The starting design was a 67-residue minibinder directed at a nucleotidyltransferase domain-containing protein from an Anaerolineae bacterium.

Target: MSNPERWRKFKPLPEDIQQRLVQLQPIFEQNRVKLVYLFGSLAQGRLGHDIDLAILREGENASALYPAITELLGTERVDLVDLGAASPVVRFEVIRTGRLLFTDNEQAQLEFELETLRIYKDTNWMRKRQELILRERMAEWSSNELPSSSG

Starting binder: NNAKFYETPEDPELKAQVYDQVMIEFDEAYDILYKEMDELGLSEEEQDEVLRNASAEILLRGRRKLQ

Folding the sequences together gives this model.
Amino acid sequence: MSNPERWRKFKPLPEDIQQRLVQLQPIFEQNRVKLVYLFGSLAQGRLGHDIDLAILREGENASALYPAITELLGTERVDLVDLGAASPVVRFEVIRTGRLLFTDNEQAQLEFELETLRIYKDTNWMRKRQELILRERMAEWSSNELPSSSG
Amino acid sequence: NNAKFYETPEDPELKAQVYDQVMIEFDEAYDILYKEMDELGLSEEEQDEVLRNASAEILLRGRRKLQ
């Protein structure tokens, strides 16, 4: 007997999902949202079952917006990431692979991305050192992020 | 400074490649700039400004490739 939640994960998103995403704009404006990225499969142009939104909100955790967002989108298959609390690795992957949906001003994106990339650079050095140690001891699953000299 | 909603998707593979390249350029620029700033005796505050300005230029140049 299949788990109902697993079954819901395979249900396609509404065909009008793009129109529904645009309708989120007033929610962001009314709730001091500074920045929103769509990420995950939908940002990659694939039809998935989940809507992944990464939200930078002033003063409050983005999770409080979940009821309003799910009601408007017509689905509970929404994952919200609060960018203010997210790790540098998660923030970088959202910036790198996500699709910008909303800013409350142009400076918000630049400032967030500069800060994220700076922090990620600092932590990335430590991660690469740890990966090198692990690779010497066991098979490496592999970071494809190892830099090569520019040619 | 007005709120904006973005409806046009970027090419996701190109975006990932651009940001990977941005990080490579950050690493290279930081190495060069730290050596130069140390030779010039810049204060910590002056160094932060130089690095922030270089980082912003690299990021903005990369983002223009997505336009």
């Amino acid at each position: 007997m299949s788990n109902p939640e697993r079954w819901r994960k395979f249900k396609p998103l509404p065909e009008d999902i793009q129109q529904r995403l645009v309708q989120l704009q007033p929610i962001f404006e009314q709730n001091r949202v500074k920045l929103v990225y769509l990420f995950g499969s939908l940002a990659q142009g694939r039809l998935g079952h989940d809507i992944d939104l990464a939200i930078l909100r002033e003063g409050e955790n983005a999770s409080a917006l979940y009821p309003a967002i799910t009601e408007l989108l017509g689905t509970e298959r929404v994952d919200l990431v609060d960018l203010g609390a997210a790790s540098p690795v998660v923030r970088f992957e959202v910036i790198r692979t996500g699709r910008l949906l909303f800013t409350d001003n142009e400076q918000a994106q630049l400032e967030f991305e500069l800060e994220t990339l700076r922090i990620y650079k600092d932590t990335n050095w430590m991660r690469k050192r740890q990966e090198l140690i692990l690779r010497e001891r066991m098979a490496e699953w592999s970071s494809n992020e190892l830099p090569s000299s520019s040619g | 400074n007005n709120a904006k909603f973005y409806e046009t998707p970027e090419d996701p593979e190109l975006k990932a490649q651009v940001y990977d390249q941005v990080m490579i350029e950050f690493d290279e620029a930081y190495d060069i700039l730290y050596k130069e700033m140390d030779e010039l005796g810049l204060s910590e505050e002056e160094q932060d400004e130089v690095l922030r300005n270089a980082s912003a230029e690299i990021l903005l140049r990369g983002r223009r490739k997505l336009q």

The binder had a short strand followed by two helices. Its strand paired with the target's strand at Leu101 and Thr103, placing binder Phe5 among target Leu21, Val22, Phe28 and Phe102. The first helix ran from target Arg96 to Lys121, and the second lay along target Gln109 to Leu117. All structures and outcomes described here came from model predictions, and none was measured in an experiment.

Each mutant was built on the baseline, the best design up to that point, and compared with it.

## Mutant 1

Lys4Arg + Tyr6Phe + Arg63Glu was predicted to bind much more weakly than the starting design. On the binder's strand, Arg4 gained a salt bridge to target Glu106, but Phe6 lacked the hydroxyl for a hydrogen bond to target Thr103. In the second helix, Glu63 turned a salt bridge with target Glu113 into a meeting of like charges, a likely penalty.

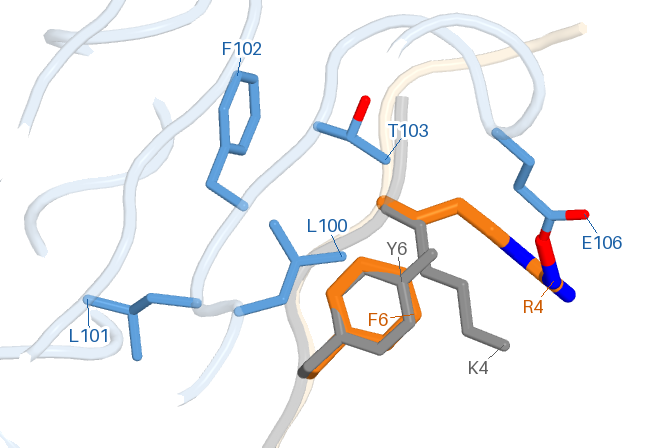
Tyr6Phe and Lys4Arg beside target Leu100 to Thr103 and Glu106, with old side chains gray, new ones orange and target residues blue. Each close-up shows one of several predicted models, with close polar atoms joined by dashes; only those that persist from model to model count as bonds in the text.

## Mutant 2

Tyr19Lys + Asp27Asn + Tyr30Phe, all in the first helix, gave much weaker predicted binding. The binder could not be placed reliably, so its new contacts were unknown. Its Tyr19 had rested against target Ile95 and Arg96 while hydrogen-bonding to Glu113, a dual role that flexible lysine would probably fill poorly.

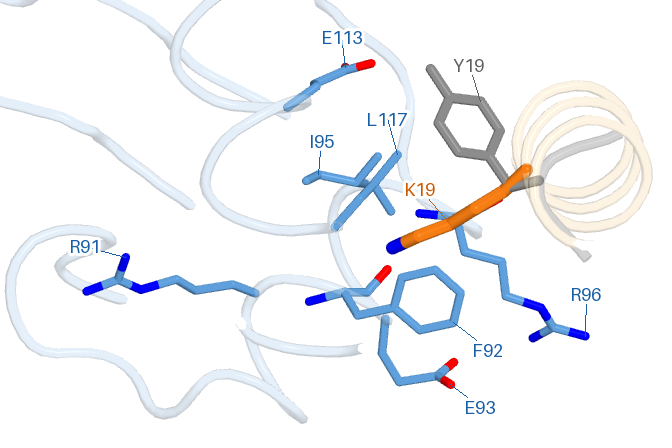
Tyr19Lys, overlaid on the earlier pose, near target Phe92, Ile95, Arg96 and Glu113.

## Mutant 3

With Ala3His + Ala16Gln + Arg63Val, predicted binding was again far weaker, and no dependable pose emerged. The two alanines had sat against target Phe102 and Arg96 respectively, where larger side chains may not fit. Binder Val63 also could not replace the arginine's salt bridge to target Glu113.

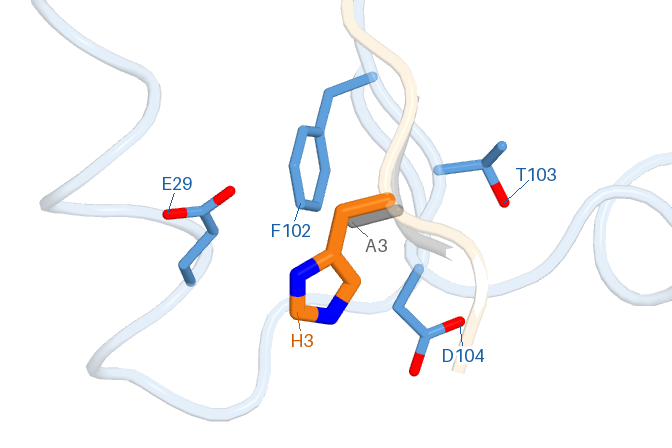
Ala3His beside target Glu29, Phe102, Thr103 and Asp104.

## Mutant 4

Glu10Val + Leu14Phe + Asp48Glu + Arg63Tyr was predicted to bind more tightly and became the baseline, carrying all four mutations forward. Binder Tyr63 lay against target Gln109, Leu110 and Glu113 and hydrogen-bonded to the glutamate. Its ring thus added nonpolar contact while its hydroxyl kept a polar link. This was the likeliest source of the gain, though not an isolated one: binder Val10 and Phe14 made no lasting contact, and Glu48 only grazed target Arg118.

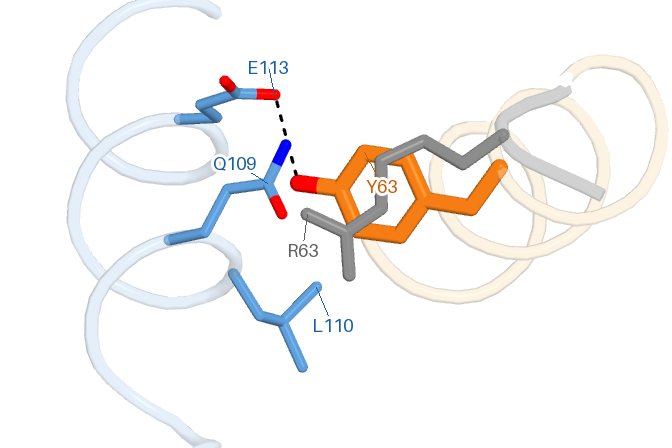
Arg63Tyr beside target Gln109, Leu110 and Glu113.

## Mutant 5

Ala3Ile + Lys15Pro + Tyr19Phe + Glu48Val was predicted to bind far more weakly, with no trustworthy pose. Binder Lys15 had hydrogen-bonded to the backbone of target Ile95 and Gly98; proline cannot do this and may also have distorted the first helix. Binder Phe19 kept the ring but lacked the hydroxyl for target Glu113.

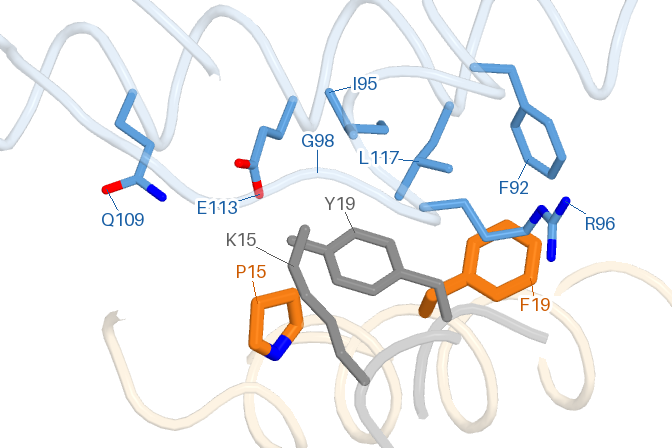
Tyr19Phe and Lys15Pro near target Ile95, Arg96, Gly98 and Glu113.

## Mutant 6

Predicted binding was much weaker for Asp20Tyr + Asp27Gln + Tyr30Met. In the baseline, these first-helix aspartates had formed salt bridges with target Arg96 and Lys121 respectively. Binder Tyr20 still hydrogen-bonded to the arginine and Met30 still touched the lysine, but both charge pairs were gone. This basic stretch of the target appeared to prefer acidic partners.

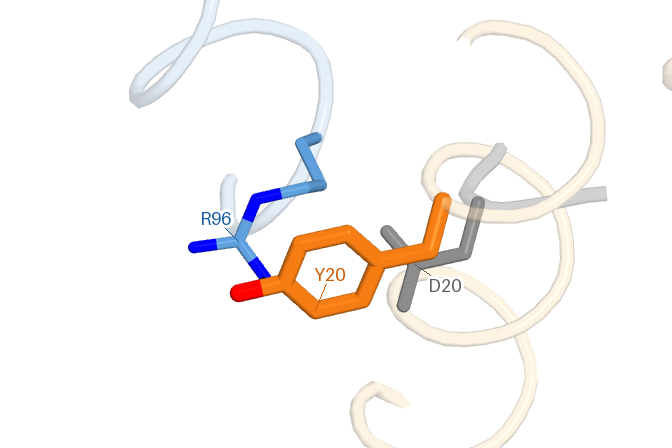
Asp20Tyr beside target Arg96.

## Mutant 7

Tyr19Arg + Asp27Ala + Ala56Leu + Tyr63Phe was predicted to bind much more weakly and yielded no credible placement. It removed both binder hydroxyls that had bonded to target Glu113, along with the acid paired with target Lys121. Any of these losses could have mattered, and the effect of binder Leu56 was unknown.

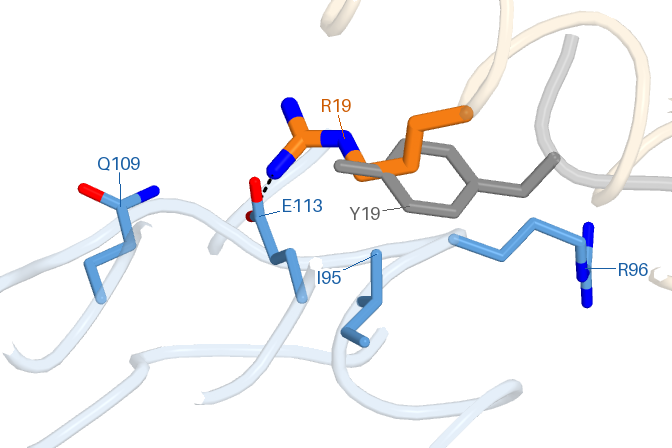
Tyr19Arg near target Ile95, Arg96, Gln109 and Glu113.

## Mutant 8

For Lys4Asn + Tyr19Arg + Asp31Glu, the model predicted far weaker binding and could not settle on a pose. Binder Lys4 had bonded to the target through its backbone, and Asp31 had made no consistent contact. Suspicion therefore fell on Arg19, which replaced a well-packed ring with a positive charge where target Arg96 lay close.

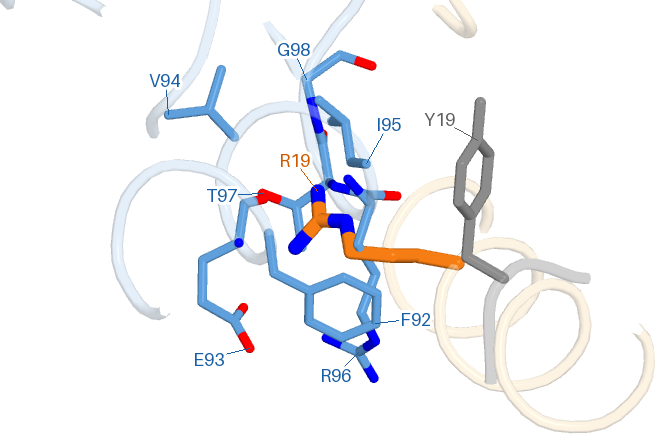
Tyr19Arg, overlaid on the earlier pose, near target Phe92 to Gly98.

## Mutant 9

Pro9Glu + Arg52Tyr + Ala56Lys was predicted to bind more tightly, and all three mutations entered the baseline. In the binder's loop, Glu9 added a salt bridge to target Arg99. In the second helix, Tyr52 covered target Leu114 and Arg118, replacing an arginine that had only brushed that like-charged residue. Binder Lys56 reached target Leu110 as well as Leu114, presumably with its hydrocarbon stem, and binder Tyr30 gained a hydrogen bond to target Arg118. Each mutation could have contributed.

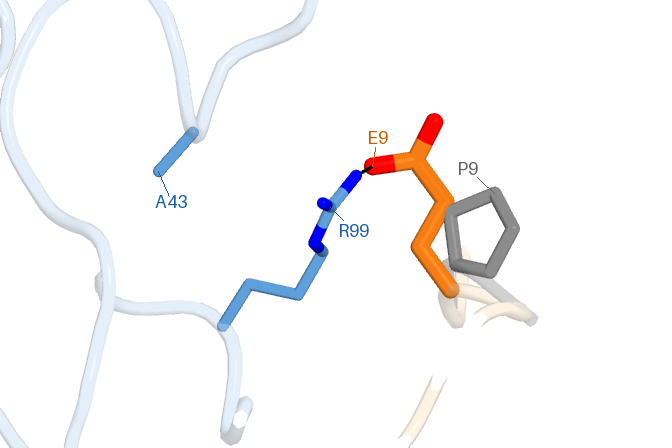
Pro9Glu beside target Ala43 and Arg99.

## Mutant 10

Glu9Ile + Tyr34Arg + Tyr52Arg left predicted binding about the same, and the baseline was kept. Binder Ile9 traded the salt bridge for contact with target Phe10, Arg52 gave up the ring's packing, and Arg34 stayed clear of the interface. A new salt bridge from binder Asp31 to target Lys121 may have helped compensate. Evidently neither Glu9 nor Tyr52 was indispensable to the binder.

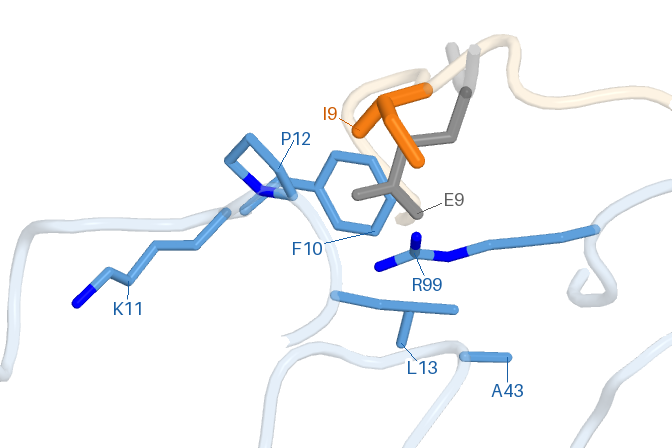
Glu9Ile near target Phe10, Ala43 and Arg99.

## Mutant 11

Phe5Tyr + Lys15Asp + Met23Trp + Leu51Trp was predicted to bind far more weakly, and its position on the target was uncertain. Binder Asp15 could not donate the lysine's hydrogen bonds, and Tyr5 brought a hydroxyl to a largely nonpolar site. Bulky Trp23 may have crowded the space methionine had filled among target Phe92, Leu117 and Lys121.

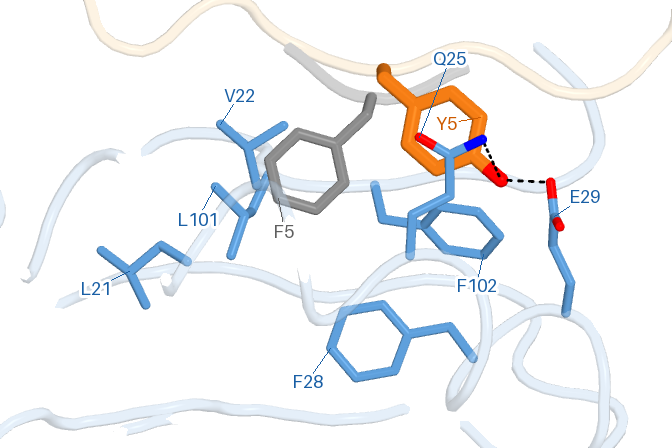
Phe5Tyr among target Leu21, Val22, Gln25, Phe28, Leu101 and Phe102.

## Mutant 12

Asn2Asp + Phe5Trp + Tyr34Ile was predicted to bind about as tightly as the baseline, which remained in place. Binder Trp5 kept the phenylalanine's target partners, suggesting that this site had room for a larger ring. Near the binder's terminus, Asp2 settled against target Asn105, while Ile34 made no regular contact.

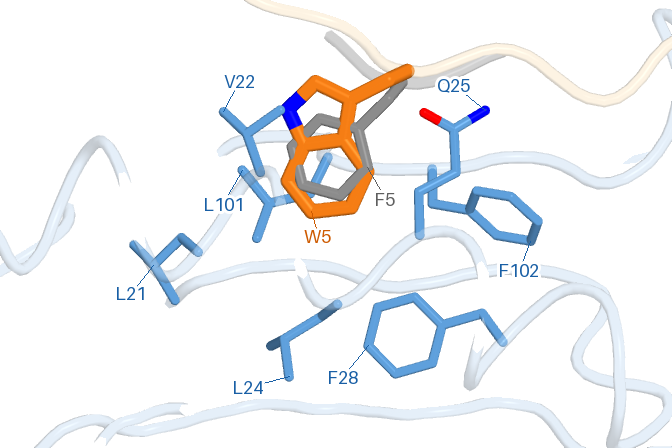
Phe5Trp among target Leu21, Val22, Gln25, Phe28, Leu101 and Phe102.

## Mutant 13

Weaker binding was predicted for Tyr6Ile + Asp20Glu + Lys56Ile. Binder Ile6 kept the strand pairing but lost the tyrosine's hydrogen bond to target Thr103 and much of its packing. Binder Ile56 no longer reached target Leu110. Because Glu20 preserved the salt bridge to target Arg96, the two isoleucines were the likelier causes.

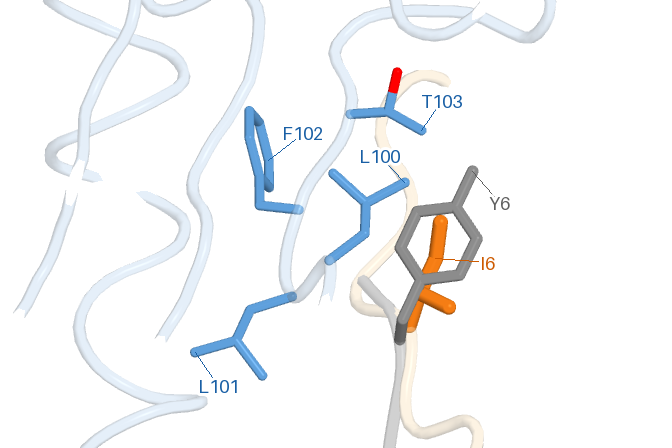
Tyr6Ile beside target Leu100 to Thr103.

## Mutant 14

Tyr6Phe + Glu9Met + Tyr19Lys + Asp27Ser was predicted to bind much more weakly. Binder Phe6 shifted toward target Leu21 and Val22 and lost its backbone bond to Leu101. Binder Met9 and Ser27 gave up salt bridges, to target Arg99 and to Lys121 and Lys128 respectively. Although binder Lys19 paired with target Glu113, it no longer packed against Ile95 or Leu117.

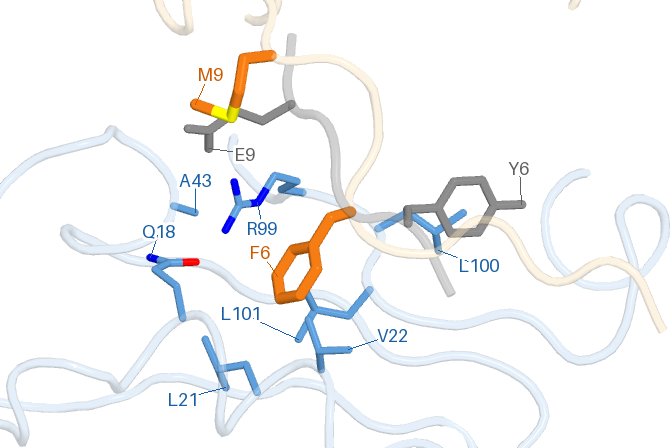
Tyr6Phe and Glu9Met near target Leu21, Val22, Arg99 and Leu101.

## Mutant 15

Phe5Trp + Glu7His + Tyr19Arg + Tyr30Phe also gave far weaker predicted binding. Binder Trp5 had been tolerated in mutant 12, which pointed to the other mutations. Binder His7 loosened from target Val22, and Phe30 lost the hydrogen bond to target Arg118. Binder Arg19 formed a salt bridge with target Glu113 but lost contact with Leu117, while its neighbors Ala16 and Asp20 stopped packing against target Arg96. A charge pair again seemed a poor substitute for the tyrosine.

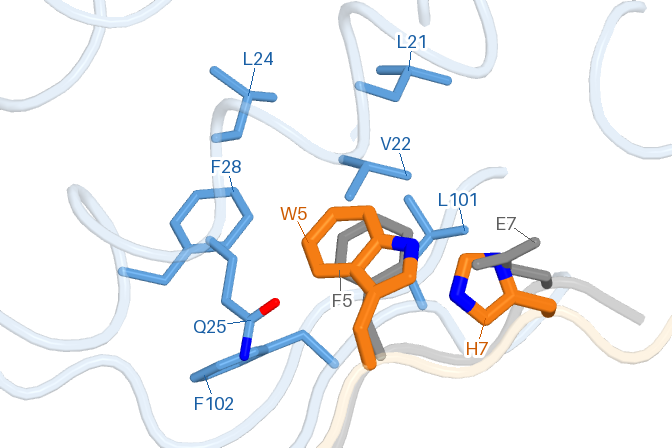
Phe5Trp and Glu7His near target Leu21, Val22, Gln25, Phe28 and Phe102.

## Mutant 16

Asn2Ser + Lys4Tyr + Leu51Tyr + Lys56Ser was predicted to bind much more weakly. The binder shifted, and Tyr4 and Tyr6 both lacked the earlier hydrogen bonds to target Thr103. Binder Tyr51 reached target Lys121 and Trp125, while Ser56 exchanged packing on the two target leucines for a bond to Arg118. These new contacts apparently could not offset the disturbed strand and lost packing.

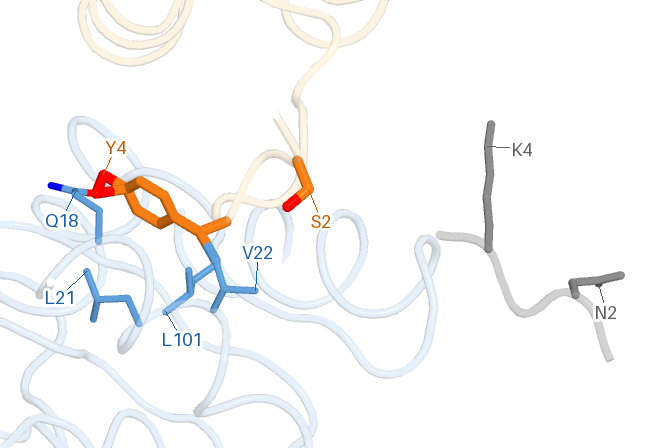
Lys4Tyr and Asn2Ser near target Gln18, Leu21, Val22 and Leu101, with the old binder overlaid on the new pose.

## The resulting design

Mutant 9 was the best overall, with a confidently modelled interface and much tighter predicted binding than the start. It carried Pro9Glu + Glu10Val + Leu14Phe + Asp48Glu + Arg52Tyr + Ala56Lys + Arg63Tyr.

Final binder: NNAKFYETEVDPEFKAQVYDQVMIEFDEAYDILYKEMDELGLSEEEQEEVLYNASKEILLRGYRKLQ

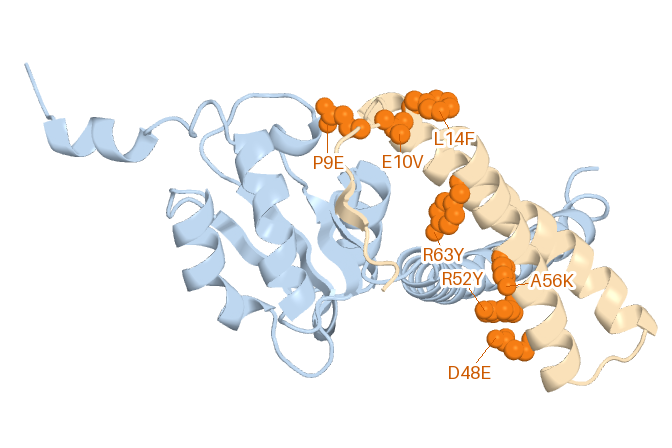
The final complex, with the target pale blue, the binder pale orange and side chains that differ from the start as orange spheres.

Because mutations always came in groups, preferences at single positions remained inferences. On the binder's strand, the predictions favored intact backbone pairing, phenylalanine or tryptophan at position 5 and tyrosine at 6. In the first helix, they favored Lys15 for the target's backbone, Met23 against target Phe92 and Leu117, and acids at 20 and 27 facing target Arg96 and Lys121. Binder Tyr19 looked especially important, since every mutant that replaced it fared far worse.

In the second helix, the predictions favored binder Tyr63 hydrogen-bonding to target Glu113, with Lys56, Leu59 and Leu60 covering the target's leucine patch. Binder Glu9 and Tyr52 suited their sites but were replaceable. The predictions argued against a positive charge at binder position 19, an acid at 63, proline or aspartate at 15, and changes that loosened the strand.